# Editing a helical minibinder against the endonuclease YncB

The starting design is a 68-residue, three-helix minibinder, modelled against the endonuclease YncB, a member of the thermonuclease family from Rhodospirillaceae.

Target sequence: MGPRPDTAVPAGSEPERRPARDAVRAVGCAVLLLVGGSATPAQADAAGSACIEDGDTLHIDGRRAYGKCRGGQEVVLYGIDAPELEQTCLHDAREWPCGLQAASTLLRLTLDRTVTCEGNSWNRDGALIAVCHVDDVELNHTMVRLGLAVSDGTRYAREEGAARAEHAGMWIGTFERPAEWRAAH

Starting binder sequence: MKKEKKLAKKLLKKLKKYLKKMVEGEKLTSKERKEYRKAFKTYFSMPGDDAQSAFQELLLAYDEILNQ

The binder's third helix lies along a target helix, with Phe55, Leu58, Leu59 and Tyr62 covering a patch around the target's Leu100 and Leu107. From the second helix, Phe40 rests on the target's Leu85, Glu86 and Leu100, and Arg33 forms a salt bridge with the target's Glu95. The first helix brings Leu19 and Met22 against the target's Pro97. All structures and effects on binding here are a prediction model's best guesses, not measurements.

## Trial 1: Phe55 to Ile

The binder's Phe55, in the third helix, touches the target's Ile52, Arg64, Leu85, Ala103 and Leu107. With Ile in its place, computed binding goes up, and the edit is kept.

Ile55 reaches only Arg64 and Leu85 of that group, while the binder's Leu59 picks up the target's Ala103 and Phe44 loses the target's Gly67. Perhaps a compact hydrophobic side chain lets the helix settle more comfortably than a bulky ring does.

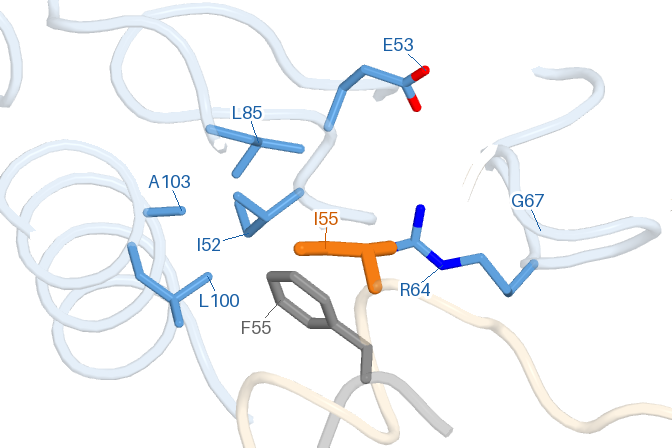
Phe55 to Ile beside the target's Ile52, Arg64, Leu85 and Ala103, with the old side chain gray, the new one orange and target residues blue. The close-ups each come from a single predicted structure, whose polar contacts are dashed; the description keeps to bonds found in a majority of the models.

## Trial 2: Tyr62 to Lys and Asp63 to Asn

Both edits fall in the binder's third helix. Tyr62 lies against the target's Pro97, Leu100, Gln101 and Ser104 and hydrogen-bonds to Gln101, while Asp63 pairs with the target's Arg108. The variant is far less likely to bind, by the model, and is dropped.

No reliable pose emerges. Losing an aromatic surface and a salt bridge together is a plausible cause, though their shares cannot be separated.

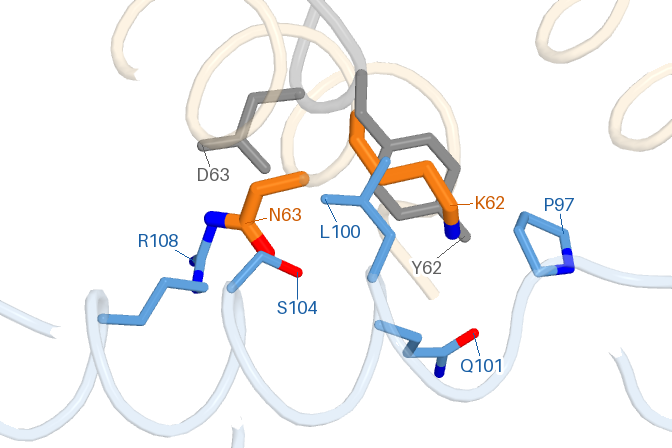
Tyr62 to Lys and Asp63 to Asn, with the target's Pro97, Leu100, Gln101 and Arg108.

## Trial 3: Glu24 to Asn and Phe44 to Leu

Glu24, in the binder's first helix, has no lasting contact with the target, and Phe44, in the second, leans on the target's Leu85. The modelled interface improves, so both edits carry forward.

Leu44 still meets Leu85, and Asn24 makes no steady contact either. A ring is evidently unnecessary at position 44, but the contacts do not explain the gain.

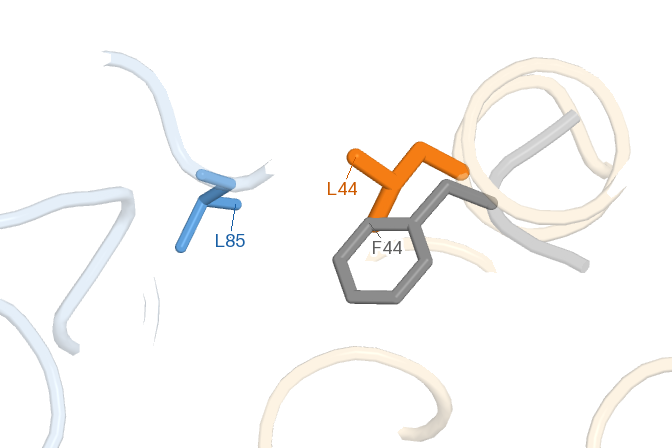
Phe44 to Leu next to the target's Leu85.

## Trial 4: Leu19 to Phe, Gln56 to Arg and Leu59 to Phe

The binder's Leu19 touches the target's Pro97 and Leu100. In the third helix, Gln56 grazes the target's Cys51, Ile52, Gly67 and Leu107, and Leu59 sits on its Ala103, Ser104 and Leu107. Together the edits are predicted to stabilize the complex, and this becomes the best design so far.

The binder shifts. Phe19 keeps the same partners, Arg56 brushes the target's Leu107 and Leu111, and Phe59 covers its Leu100, Gln101 and Ser104. The binder's Arg37 and Lys41 now rest against the target's Glu86, Lys41 with a salt bridge. In exchange, Met22 leaves the target's Trp96 and Pro97, and Gly25 loses a backbone hydrogen bond to its Arg94. Broader hydrophobic cover and the new charge pair may both help, but no single edit can take the credit.

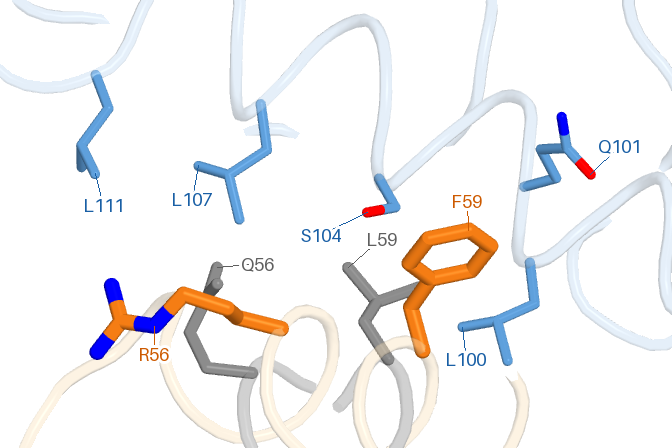
Leu59 to Phe and Gln56 to Arg along the target's Leu100, Gln101, Ser104, Leu107 and Leu111.

## Trial 5: Arg37 to Pro

From the binder's second helix, Arg37 reaches the target's Glu86 and Trp181. The proline variant is predicted to bind worse and is set aside.

Pro37 touches Glu86 but not Trp181, and new contacts from the binder's Leu66 and Asn67 to the target's Arg4 do not compensate. Proline removes a positive charge beside an acid and cannot donate a helical backbone hydrogen bond, either of which could account for the loss.

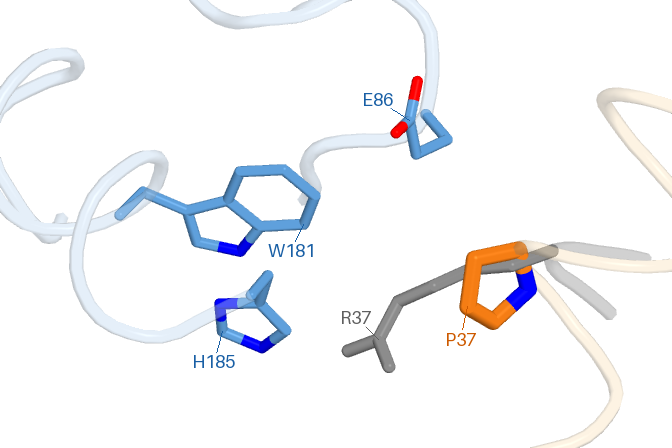
Arg37 to Pro near the target's Glu86, Trp181 and His185.

## Trial 6: Leu44 to Asn, Ser45 to Val and Leu58 to Asn

The binder's Leu44 and Leu58 rest on the target's Leu85 and Leu100, respectively, while Ser45 skims the target's Tyr66 and Gly67. Computed binding goes down sharply, and none of the edits is kept.

The model cannot place this variant with confidence. Two leucine-to-leucine contacts are offered polar amides instead, which probably costs hydrophobic burial, although Val45 may also contribute.

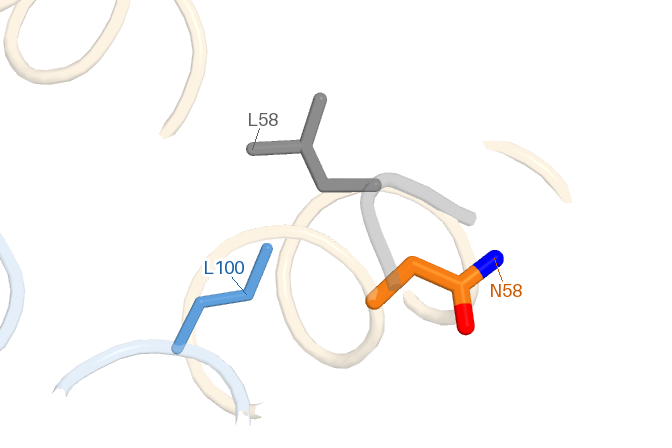
Leu58 to Asn opposite the target's Leu100.

## Trial 7: Gly25 to Tyr and Ala51 to Gln

These are binder loop positions, with Gly25 just brushing the target's Arg94 and Ala51 touching its Arg64. Predicted binding is essentially unchanged, and the best design so far stands.

Tyr25 lies against Arg94, and Gln51 stays on Arg64. The binder's Phe59 gains the target's Pro5, while Ile55 loses its Leu107. Extra bulk at these loop positions seems tolerated without bringing a net benefit.

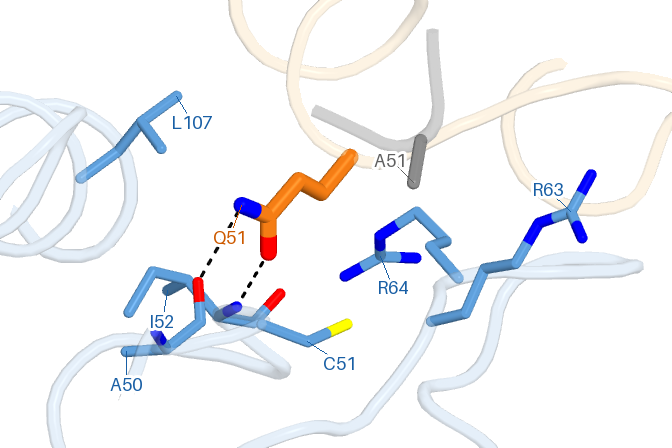
Ala51 to Gln among the target's Cys51, Ile52, Arg63 and Arg64.

## Trial 8: Met22 to Phe and Tyr36 to Leu

Met22, in the binder's first helix, lies on the target's Glu95, and Tyr36, in the second, lightly touches the target's Glu86, Thr88 and Pro97. The pair is predicted to destabilize the complex severely and is discarded.

There is no dependable pose to inspect. A rigid ring may not fit where flexible methionine does, or Tyr36 may help support the binder's own fold.

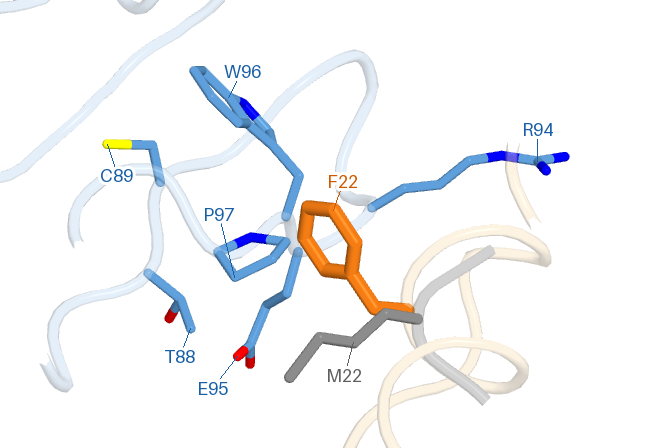
Met22 to Phe beside the target's Thr88, Glu95, Trp96 and Pro97.

## Trial 9: Gln52 to Val and Ile55 to His

The binder's Gln52, in the loop before the third helix, touches the target's Cys51, Ile52 and Leu107 and hydrogen-bonds to the Ile52 backbone. Ile55 now sits on the target's Ala103, Ser104 and Leu107. Computed binding stays about level, and the edits are not adopted.

The pose moves, leaving Val52 without a steady partner and His55 only grazing the target's Leu85. The binder's Met22, Lys27 and Phe59 gain the target's Pro97, Ala93 and Ile52, respectively, while Phe19 and Arg37 lose contacts. The rearrangement apparently offsets what is given up.

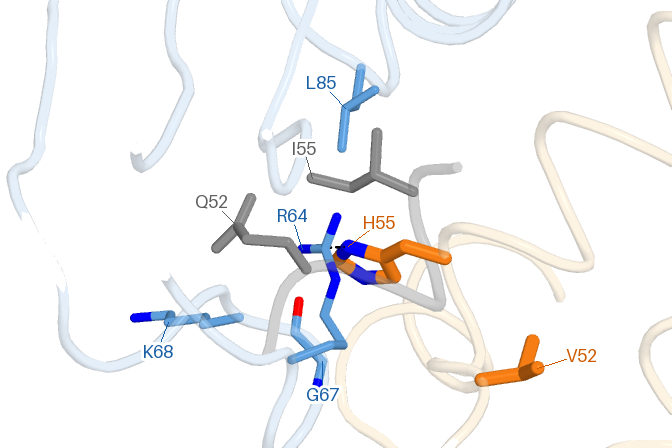
Ile55 to His and Gln52 to Val, with the target's Arg64, Gly67, Lys68 and Leu85.

## Trial 10: Ile55 to Tyr

Here the binder's Ile55, resting on the target's Ala103, Ser104 and Leu107, is edited alone. The modelled interface deteriorates markedly, so Ile stays.

Tyr55 meets the target's Arg64 and Leu85 instead, the binder's Phe19 loses the target's Pro97, and Phe59 loses its Gln101. As with the original Phe, a large ring seems to suit this position less well than Ile. The smaller His was tolerated, though with a second edit and a shifted pose.

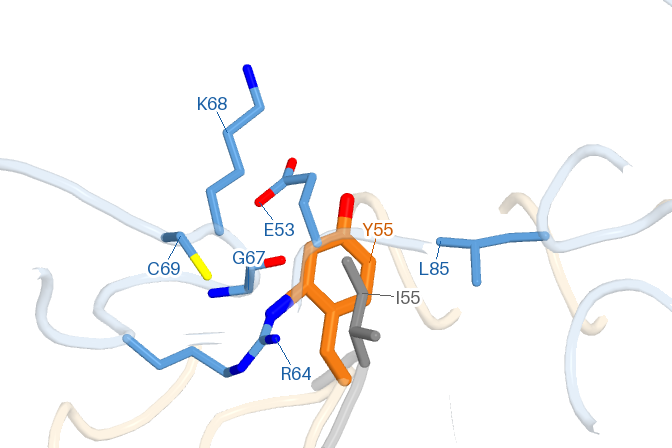
Ile55 to Tyr near the target's Glu53, Arg64, Gly67 and Leu85.

## Trial 11: Met22 to Glu, Arg33 to Gln and Ile55 to Val

The binder's Met22 touches the target's Glu95, Arg33 forms a salt bridge with that same acid, and Ile55 lies on the target's helix at Ala103, Ser104 and Leu107. This variant is predicted to bind much worse and goes no further.

The model finds no convincing placement. Putting a negative charge beside Glu95 while removing its positive partner is a likely cause, and the effect of Val55 alone remains unknown.

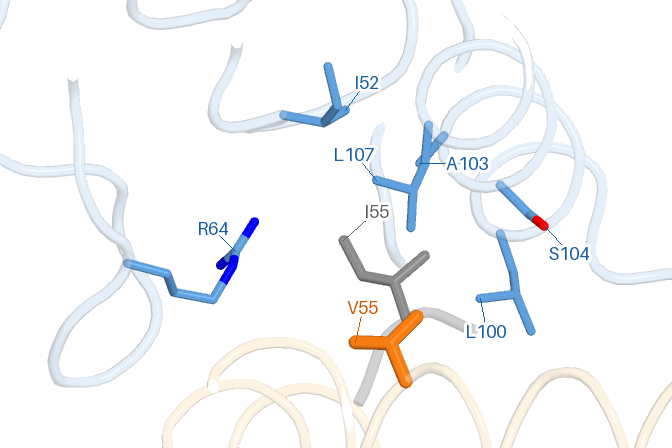
Ile55 to Val facing the target's Ile52, Ala103, Ser104 and Leu107.

## Trial 12: Gln52 to Asn and Glu57 to Asp

Each edit shortens a binder side chain by one carbon. Gln52 touches the target's Cys51, Ile52 and Leu107, with a hydrogen bond to the Ile52 backbone, whereas Glu57 has no steady partner. The result is more likely to bind, by the model, and becomes the best design so far.

Asn52 hydrogen-bonds to the backbone of both the target's Ala50 and Ile52, and still touches Ile52 and Leu107. The binder's Ala51 trades side-chain packing on the target's Arg64 for Cys51, and Ile55 trades the target's Leu107 for Ile52. The shorter amide may match this strand better, although Asp57, still without a target contact, could help indirectly.

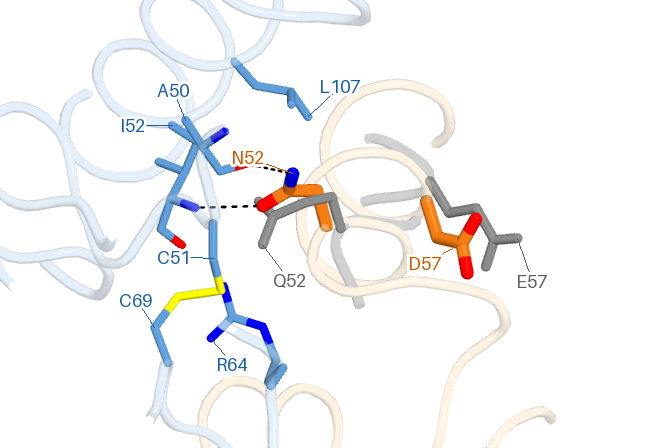
Gln52 to Asn and Glu57 to Asp, with the target's Ala50, Cys51, Ile52 and Leu107.

## Trial 13: Met22 to His

The binder's Met22, lying against the target's Glu95, is the only residue changed. Computed binding falls steeply, and Met is retained.

No trustworthy pose remains, and this time the loss belongs to position 22. Since the variants carrying Phe or Glu here also lost their poses, a flexible, unbranched hydrophobic chain may be needed, perhaps partly for the binder's own packing.

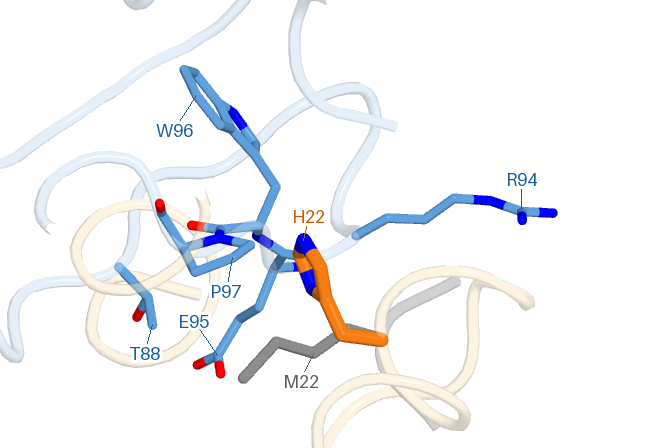
Met22 to His beside the target's Arg94, Glu95, Trp96 and Pro97.

## Trial 14: Phe40 to Tyr and Tyr62 to Lys

The binder's Phe40 sits on the target's Leu85, Glu86 and Leu100, and Tyr62 on its Pro97. The edits are predicted to destabilize the complex greatly, and neither is kept.

Tyr40 hydrogen-bonds to the Leu85 backbone and still touches Leu85 and Glu86, but leaves Leu100. Lys62 keeps Pro97 and hydrogen-bonds to the target's Gln101. The binder's Phe19 also loses Leu100, and Arg33 and Arg37 lose packing on the target's Glu95 and Glu86. The new hydrogen bonds seem a poor exchange for that packing, though either edit could be responsible.

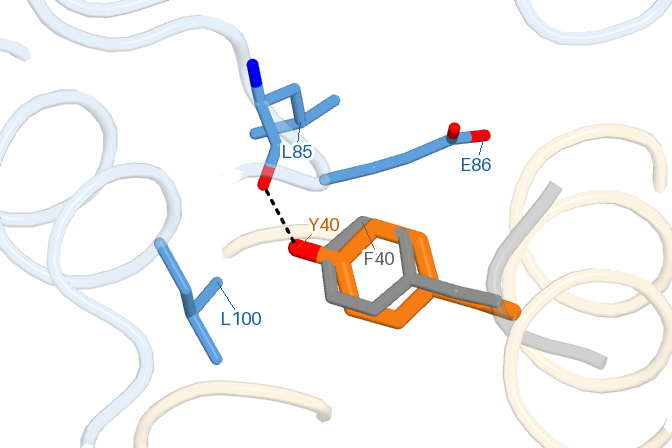
Phe40 to Tyr with the target's Leu85, Glu86 and Leu100.

## Trial 15: Ala8 to Lys, Lys41 to Arg and Ala51 to Pro

Ala8, in the binder's first helix, has no steady target contact. Lys41 forms a salt bridge with the target's Glu86, and Ala51 touches the target's Cys51 and makes a backbone hydrogen bond to its Arg64. The modelled interface improves, and all three edits are kept.

Lys8 finds no partner, Arg41 preserves the salt bridge, and Pro51 retains both interactions while adding the target's Arg63. The binder's Phe19, Arg33 and Arg37 lose packing on the target's Leu100, Glu95 and Glu86, respectively. Similar losses appeared in trial 14, so they alone do not decide the outcome. Proline may usefully stiffen this loop, but its effect is not isolated.

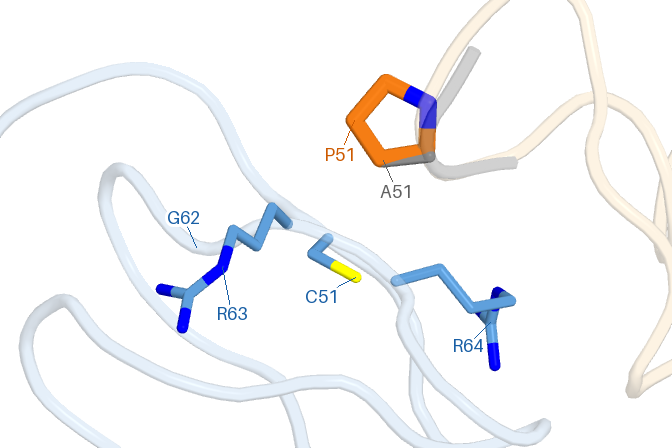
Ala51 to Pro beside the target's Cys51, Gly62, Arg63 and Arg64.

## The resulting design

The best design overall combines the edits of trials 1, 3, 4, 12 and 15. It is predicted to bind far better than the start, with a confidently modelled interface.

Final binder sequence: MKKEKKLKKKLLKKLKKYFKKMVNGEKLTSKERKEYRKAFRTYLSMPGDDPNSAIRDLFLAYDEILNQ

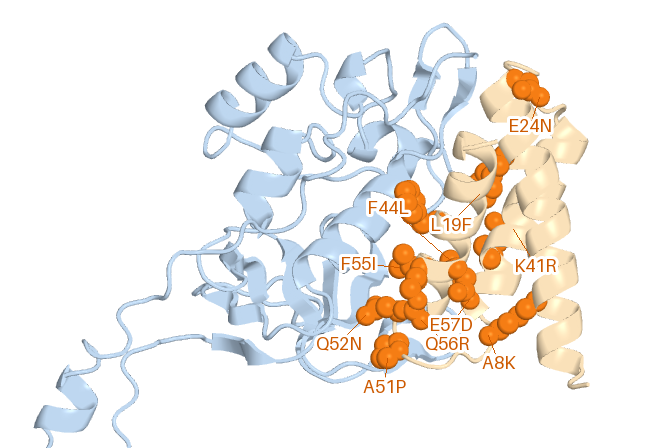
The whole final complex, with the target pale blue, the binder pale orange and the side chains that differ from the start as orange spheres.

## What this target wants from a binder

The predictions favor hydrophobic cover over the target's Leu85, Pro97 and Leu100. The binder's Phe40, Leu58 and Phe59 converge on Leu100, with Leu44 on Leu85 and Phe19 and Tyr62 on Pro97. Binder position 55 does better with compact Ile than with Phe or Tyr, and position 22 is best left as Met.

Around that patch, the model favors positive charges opposite the target's acids: the binder's Arg33 pairs with Glu95, and Arg37 and Arg41 with Glu86. At the target strand from Ala50 to Ile52, it favors a loop bearing Pro51 and Asn52, whose short amide can hydrogen-bond to the target's backbone.

The clearest things to avoid, because single edits lower computed binding, are His22, Pro37 in the second helix and Tyr55. Evidence from combined edits also argues against more polar side chains at binder positions 40, 44 and 58, Lys in place of Tyr62, and an acid facing the target's Glu95.